Student: The target is a monooxygenase from the Mycobacterium ulcerans group.

Target sequence: MSAREQHASTTVGIVLMKSEEADGTVAYFTAECPQVRIQDRHTFYLCETEGMIRIPLAEVEEFLGKPLTMSRFLVVMSSYYGRARVEDDAFVITSEMSQLEPASS

Starting binder sequence: PPEYGLSFSEVESDDVDDVIELLRRRYPDVIARLSPEEREVLRQKVENFLKVKRVFREEGEFSDDHHFLLNQLQ

The two are predicted to dock like this:
Amino acid sequence: MSAREQHASTTVGIVLMKSEEADGTVAYFTAECPQVRIQDRHTFYLCETEGMIRIPLAEVEEFLGKPLTMSRFLVVMSSYYGRARVEDDAFVITSEMSQLEPASS
Amino acid sequence: PPEYGLSFSEVESDDVDDVIELLRRRYPDVIARLSPEEREVLRQKVENFLKVKRVFREEGEFSDDHHFLLNQLQ
């Protein structure tokens, strides 16, 4: 297994309230982002991975079968850990540790 | 970071109105600009956030401090 999780974990996560939008997002993860670990917590999904989660809404729409706006997605995404960024048609979470990339000391 | 919001550890109430009041105190210019429709969306987002927080508290899983995203920031 991974010993690095004991020393340098850079995990990020989101919570998606159970809904057809969440089901579509989970289907997108399963198809395109198999490294994303998904826990079904009955009323929501907890989705976690190392480094970054990127959710292009156009790709989620392919699994959902109907339009998905960012406003609607952000109602479904109820909480997160990491650093969130809302792009034009994608939701992105990156680890807090990536902010310390500058090499100068 | 540029996200406006609250974390699970900062919220002591399970009441939606209490959390909205906290957001109004913390981000008065953002909250004051919201239309009635945007206020309803905000209320739904706070409800969802609190539902998740209750589950994590009941299951004892606060290993990471989750955040609420106030997406009306930009």
């Amino acid at each position: 297994m991974s010993a690095r999780e004991q020393h340098a974990s850079t995990t990020v996560g989101i919570v998606l309230m159970k809904s057809e939008e969440a089901d579509g997002t989970v289907a997108y993860f399963t198809a395109e982002c198999p490294q994303v670990r998904i826990q079904d917590r009955h009323t929501f999904y907890l989705c976690e991975t190392e480094g970054m989660i990127r959710i292009p809404l156009a790709e989620v729409e392919e699994f959902l079968g109907k339009p998905l706006t960012m406003s609607r997605f952000l109602v479904v995404m109820s909480s997160y850990y990491g650093r969130a960024r809302v792009e034009d048609d994608a939701f992105v979470i990156t680890s807090e540790m990536s902010q310390l990339e500058p090499a100068s000391s | 970071p540029p996200e406006y919001g609250l974390s699970f550890s900062e919220v002591e109430s399970d009441d939606v109105d209490d959390v909205i009041e906290l957001l109004r105190r913390r981000y008065p210019d953002v909250i004051a600009r919201l239309s009635p429709e945007e206020r309803e969306v905000l209320r739904q987002k706070v409800e969802n956030f609190l539902k998740v927080k209750r589950v994590f508290r009941e299951e004892g899983e606060f290993s990471d401090d989750h955040h609420f995203l106030l997406n009306q920031l930009q």

All structures and outcomes here are computed predictions, untested by experiment.

What happens in the first step, K45->Y + H66->T on the binder?

Tutor: It ranks far worse. Binder K45 originally rests against target V75, while binder H66 hydrogen-bonds to target S79 and lies against S79, Y80 and Y81. The variant cannot be placed on the target with confidence, so its contacts are unknown, and neither substitution can be singled out.

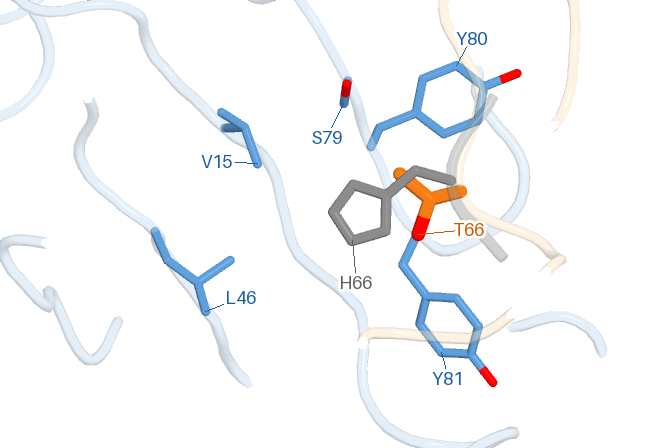
H66->T near target S79, Y80 and Y81, with the old side chain gray, the new one orange and target residues blue. Only one of the repeated predictions is pictured each time, with dashes for its possible hydrogen bonds; the discussion ignores those that don't recur across predictions.

Student: What about G5->R + Q72->D?

Tutor: The calculation favors this pair, which becomes the parent sequence. Neither old residue has a steady contact. Now R5, on the binder's first strand, hydrogen-bonds to the target's G82 backbone and forms a salt bridge with its E96, while binder D72 meets target L74. Binder E3 also gains a salt bridge with target R83. Either substitution could supply the benefit.

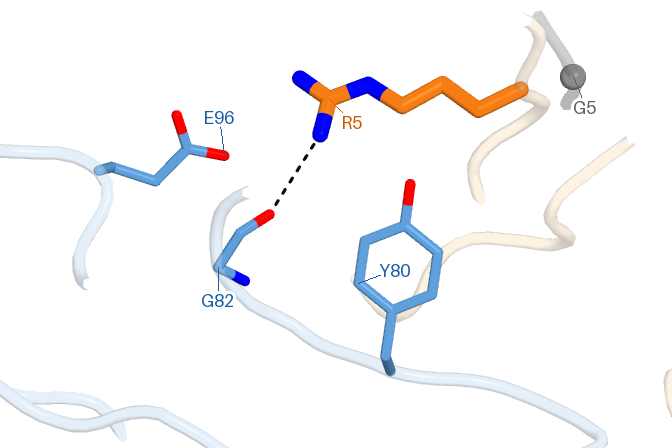
G5->R with target Y80, G82 and E96.

Student: How does R5->I + L69->M do?

Tutor: It comes out behind in the prediction. Isoleucine cannot make arginine's polar links and only grazes target Y80. Methionine, on the binder's second strand, keeps leucine's contacts with target Y80 and F91 but loses M77 and A84. Binder E3 loses its hydrogen bonds too, so several losses may contribute.

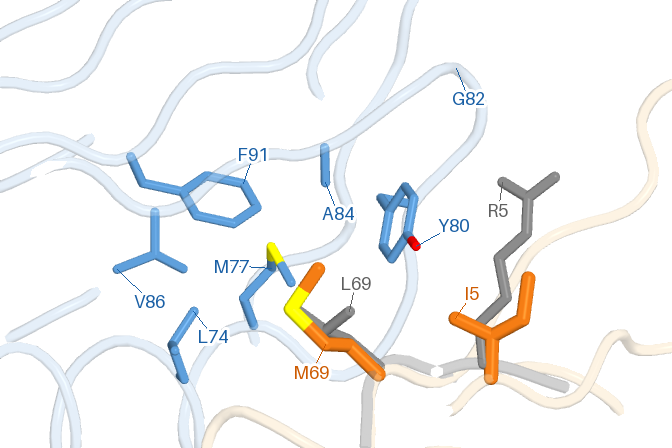
R5->I + L69->M with target M77, Y80, G82, A84 and F91.

Student: And H67->D?

Tutor: That underperforms in silico. Both residues lie against target Y80 and pair with it backbone to backbone, as neighboring strands do. Elsewhere, binder F56 loses target L46, but the contacts offer no clear explanation.

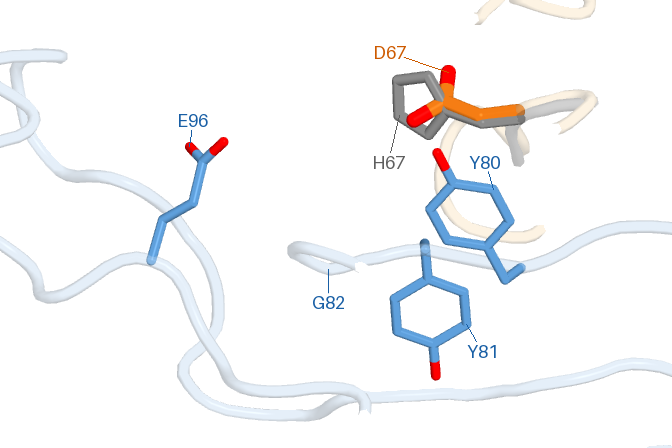
H67->D with target Y80, Y81, G82 and E96.

Student: What comes of E3->M + D65->T?

Tutor: The pair ranks worse. In a binder loop, E3 hydrogen-bonds to target Y80 and the A84 backbone and forms a salt bridge with target R83. Methionine retains only packing against A84. Binder position 65 skims target Y80 and Y81 either way, so I suspect the lost glutamate, though this step doesn't isolate it.

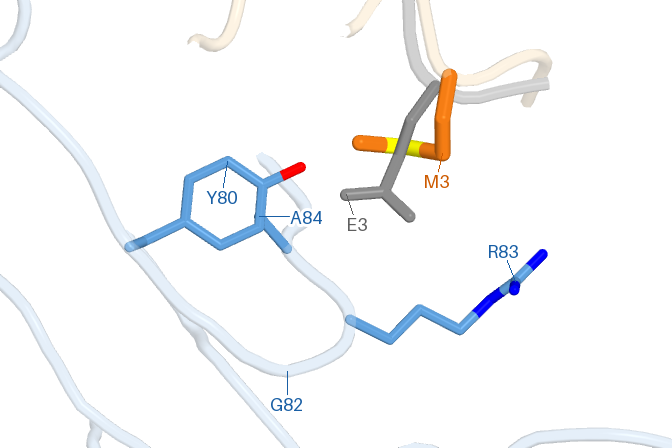
E3->M with target Y80, G82, R83 and A84.

Student: Where does E61->D + F62->Q land?

Tutor: About level with the parent sequence, which stays. In this binder loop, D61 forms a salt bridge with target R41 that E61 lacks in the parent, while position 62 has no stable contact before or after. Binder E3 loses its bridge to target R83, possibly offsetting the gain.

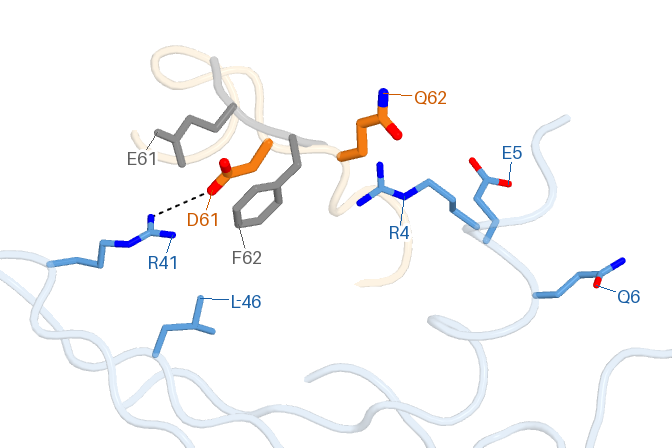
E61->D + F62->Q with target R4, E5, Q6, R41 and L46.

Student: How about E3->R + E59->R?

Tutor: It is strongly disfavored by the calculation. Binder R3 keeps none of glutamate's contacts with target Y80, R83 and A84. On the binder's third helix, R59 puts a positive charge beside target R41, where E59 makes a salt bridge. Repulsion from the target's arginines is a plausible cause at either site.

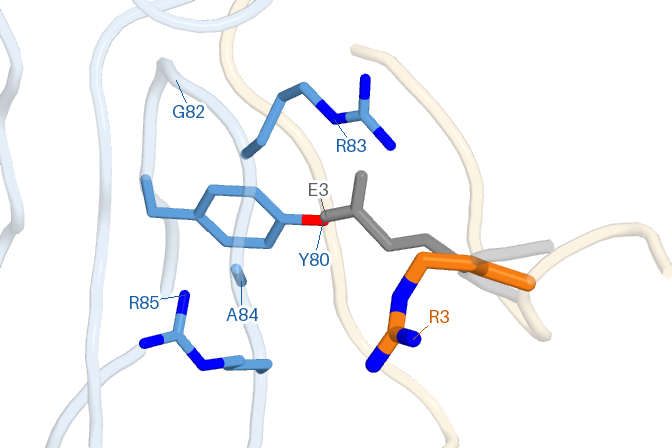
E3->R with target Y80, R83, A84 and R85.

Student: What does F62->W do?

Tutor: The ranking hardly moves, and the substitution is not kept. Neither aromatic ring engages the target steadily, which may be why the extra bulk matters little. Binder D72 loses target L74 without evident cost.

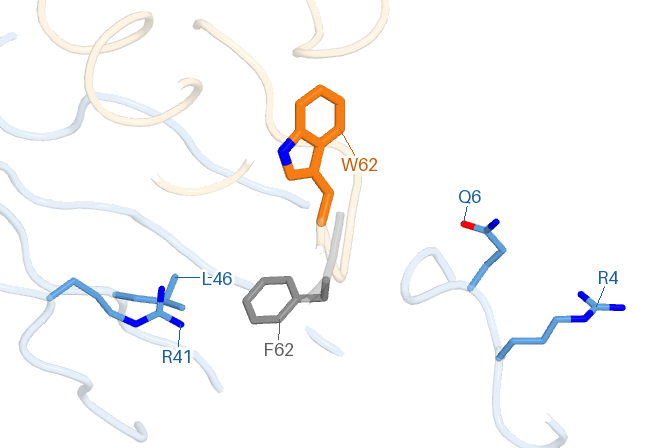
F62->W with target R4, Q6, R41 and L46.

Student: And D64->R?

Tutor: This outperforms the parent sequence in silico and replaces it. Where D64 has no lasting contact, arginine reaches from the binder loop to hydrogen-bond with the target's A8 and T11 backbones and T11 side chain, and lies against target A8 and Y81. Its length and hydrogen-bond donors probably suit these oxygen atoms. Binder K45 also gains a hydrogen bond to the target's L74 backbone.

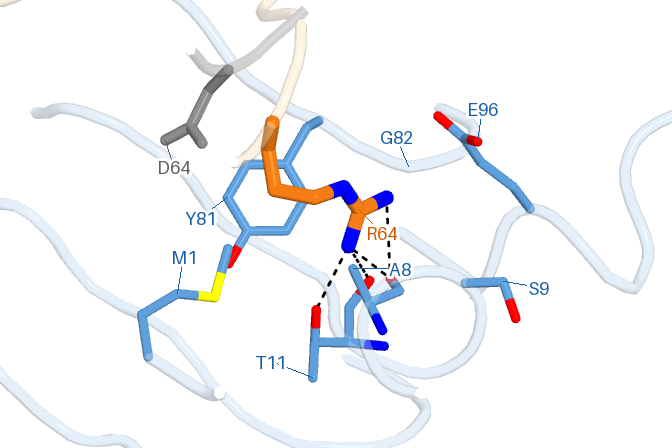
D64->R with target A8, S9, T11 and Y81.

Student: How does F49->V + E59->D compare?

Tutor: By the model, it is much less likely to bind. On the binder's third helix, F49 covers target S79, whereas the smaller valine just brushes target S78. Binder D59 preserves the salt bridge to target R41, but binder E3 loses target A84. The missing ring may matter, although the shorter acid could contribute.

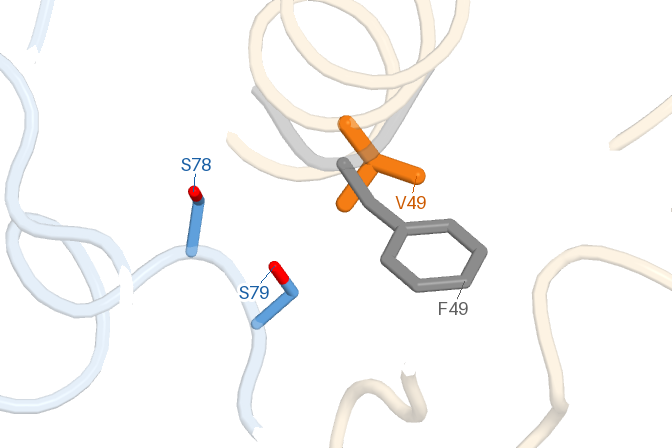
F49->V with target S78 and S79.

Student: What is the result of E3->S + K45->Y?

Tutor: It falls far behind in the prediction. Serine holds none of glutamate's contacts with target Y80, R83 and A84. Tyrosine sits against target L74 and V75 but lacks lysine's hydrogen bond to the L74 backbone. Both pairs containing K45->Y fare badly, yet neither isolates it.

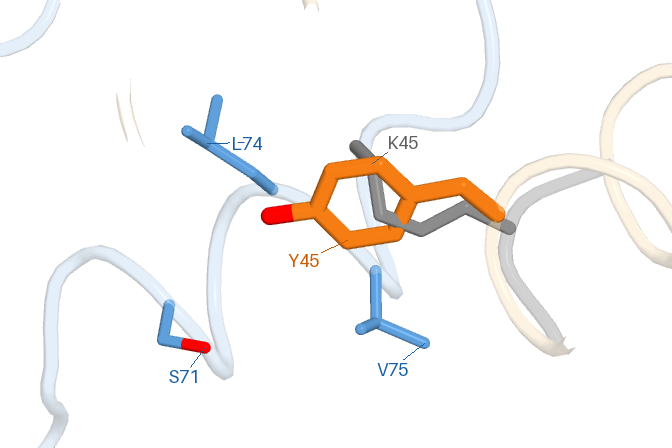
K45->Y with target S71, L74 and V75.

Student: And R5->H + E59->A?

Tutor: It ranks about the same, so the parent sequence stands. Histidine gives up the hydrogen bond to the target's G82 backbone, alanine gives up the salt bridge to target R41, and binder E3 loses its hydrogen bonds. The contacts don't explain this tolerance, but it cautions against treating every polar link as essential.

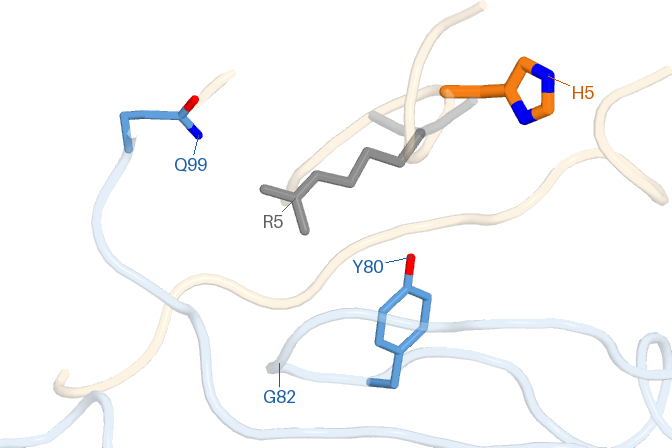
R5->H with target Y80, G82 and Q99.

Student: What about F49->S?

Tutor: The calculation disfavors it. Serine trades phenylalanine's packing against target S79 for a hydrogen bond to the target's S78 backbone. Binder F8 now meets S79, while binder E3 loses its hydrogen bonds. A small polar side chain apparently cannot stand in for the ring's broad surface.

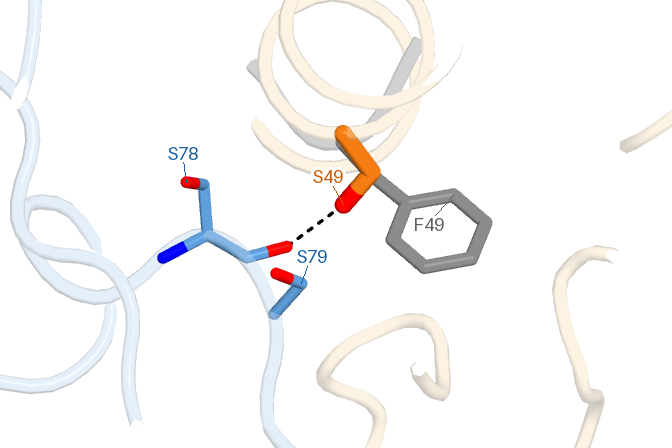
F49->S with target S78 and S79.

Student: How does E3->P + F68->W fare?

Tutor: It underperforms by a wide margin in silico. Proline has no polar side chain and loses glutamate's contacts with target Y80, R83 and A84. Tryptophan, like the phenylalanine it replaces, makes only glancing contact. Binder F49 also leaves target S79, suggesting a wider disturbance that either substitution could cause.

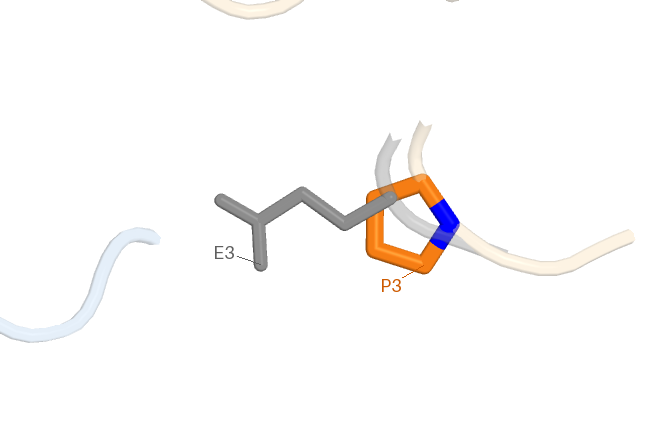
E3->P, with the old binder laid onto the new pose and no target residue close enough to draw.

Student: What does E3->M do by itself?

Tutor: It ranks worse. Methionine touches target A84 but loses glutamate's hydrogen bonds to target Y80 and the A84 backbone. Binder R5 and L69 shed contacts as well. This isolates position 3, and suggests that glutamate helps seat the nearby strands.

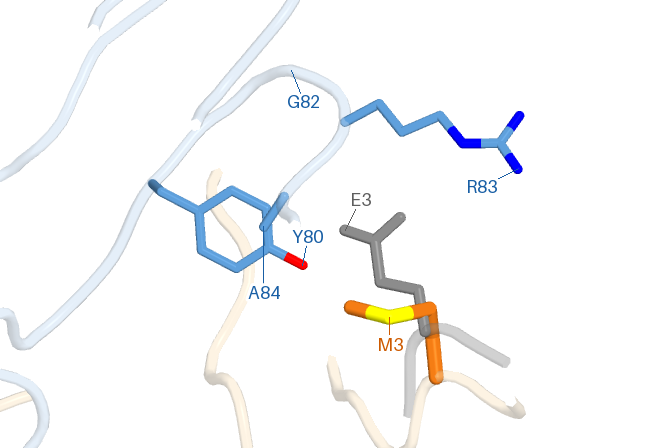
E3->M with target Y80, G82, R83 and A84.

Student: And F49->S + D65->S?

Tutor: That comes out far behind in the prediction. Binder S49 again swaps packing against target S79 for a bond to the S78 backbone, and binder E3 and R5 lose bonds to the target's backbone. Since F49->S alone costs less, D65->S seems to add harm. Its own contacts don't show why, as both residues merely skim target Y80 and Y81.

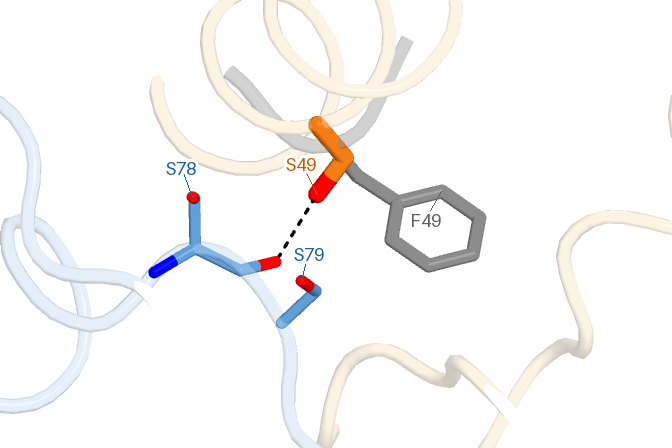
F49->S beside target S78 and S79.

Student: What happens with F68->L + L69->F?

Tutor: The model finds it more likely to bind, and it becomes the parent sequence. Binder F69 keeps leucine's contacts with target Y80, A84 and F91 and adds L74, R85 and V86, while binder position 68 stays peripheral. Binder F8 and K51 also gain target S79 and M17, respectively. The ring may fill this largely hydrophobic patch better, but the two substitutions share the result.

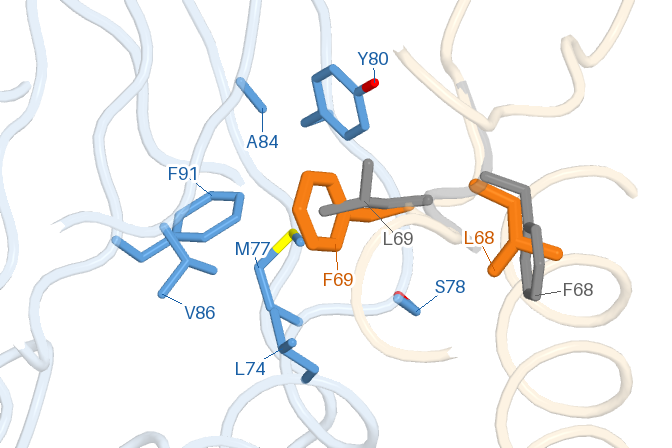
F68->L + L69->F with target L74, S78, Y80, A84, V86 and F91.

Student: How about R5->K?

Tutor: It roughly ties in the prediction and is not carried forward. In this parent sequence, binder R5 only brushes target Y80, G82 and E96, and lysine brushes just Y80. With the charge preserved, there seems little to lose.

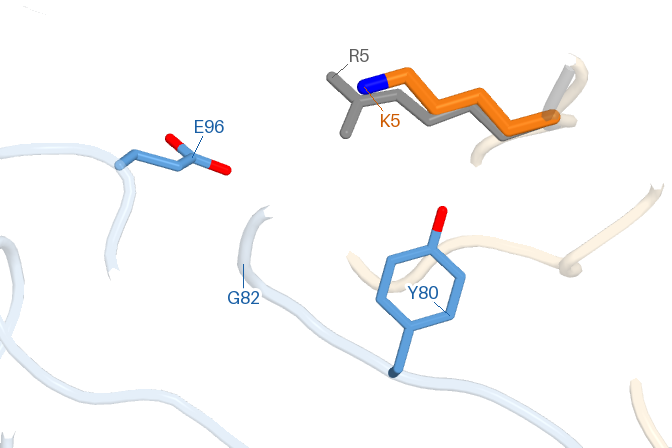
R5->K with target Y80, G82 and E96.

Student: And F69->I?

Tutor: The calculation has no clear preference, so F69 stays. Isoleucine keeps target L74, Y80 and F91 but not A84, R85 or V86, and binder K45 regains its bond to the target's L74 backbone. The ring's extra reach therefore appears dispensable.

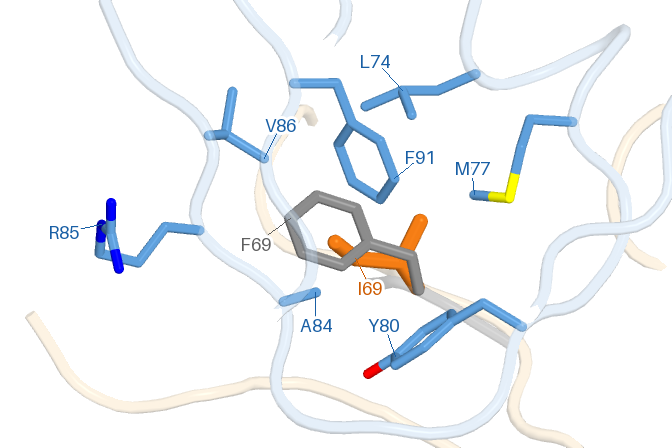
F69->I with target L74, Y80, A84, R85, V86 and F91.

Student: Which design is best overall?

Tutor: The one carrying G5->R + D64->R + F68->L + L69->F + Q72->D. It ranks far better than the start, and its predicted interface is confident.

Its sequence: PPEYRLSFSEVESDDVDDVIELLRRRYPDVIARLSPEEREVLRQKVENFLKVKRVFREEGEFSRDHHLFLNDLQ

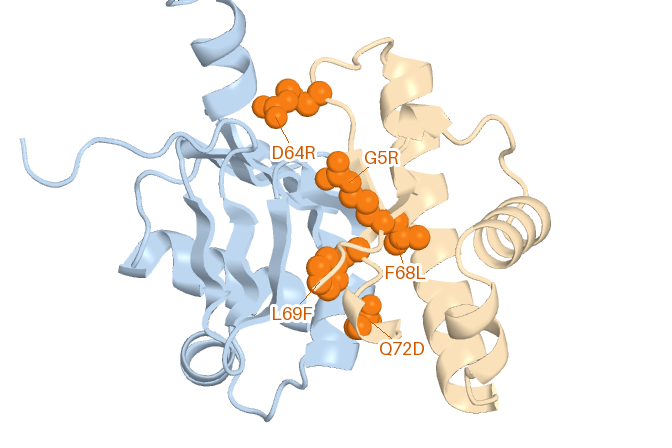
The final complex, with the target pale blue, the binder pale orange and side chains that differ from the start as orange spheres.

Student: What does this target want from a binder?

Tutor: The predictions favor a binder strand running along target S79 to Y81, with H66 hydrogen-bonding to S79 and H67 pairing with the Y80 backbone. They favor a hydrophobic residue at binder position 69, phenylalanine or isoleucine, against target L74, Y80 and F91. Single substitutions support arginine at 64 reaching target T11, glutamate at 3 near target Y80, phenylalanine at 49 over target S79, and histidine over aspartate at 67.

The binder's third helix also covers target V15, M17 and F44 through N48, K51, V52, V55 and F56, though no step tests those positions. Binder positions 61 and 62 tolerate the changes tried, position 5 accepts lysine, and the E59 salt bridge appears optional.

The predictions disfavor removing the binder's E3 acid or F49 ring. With less certainty, because the evidence comes from pairs, they also argue against tyrosine at 45, replacing D65 or H66, and placing a positive charge beside target R41.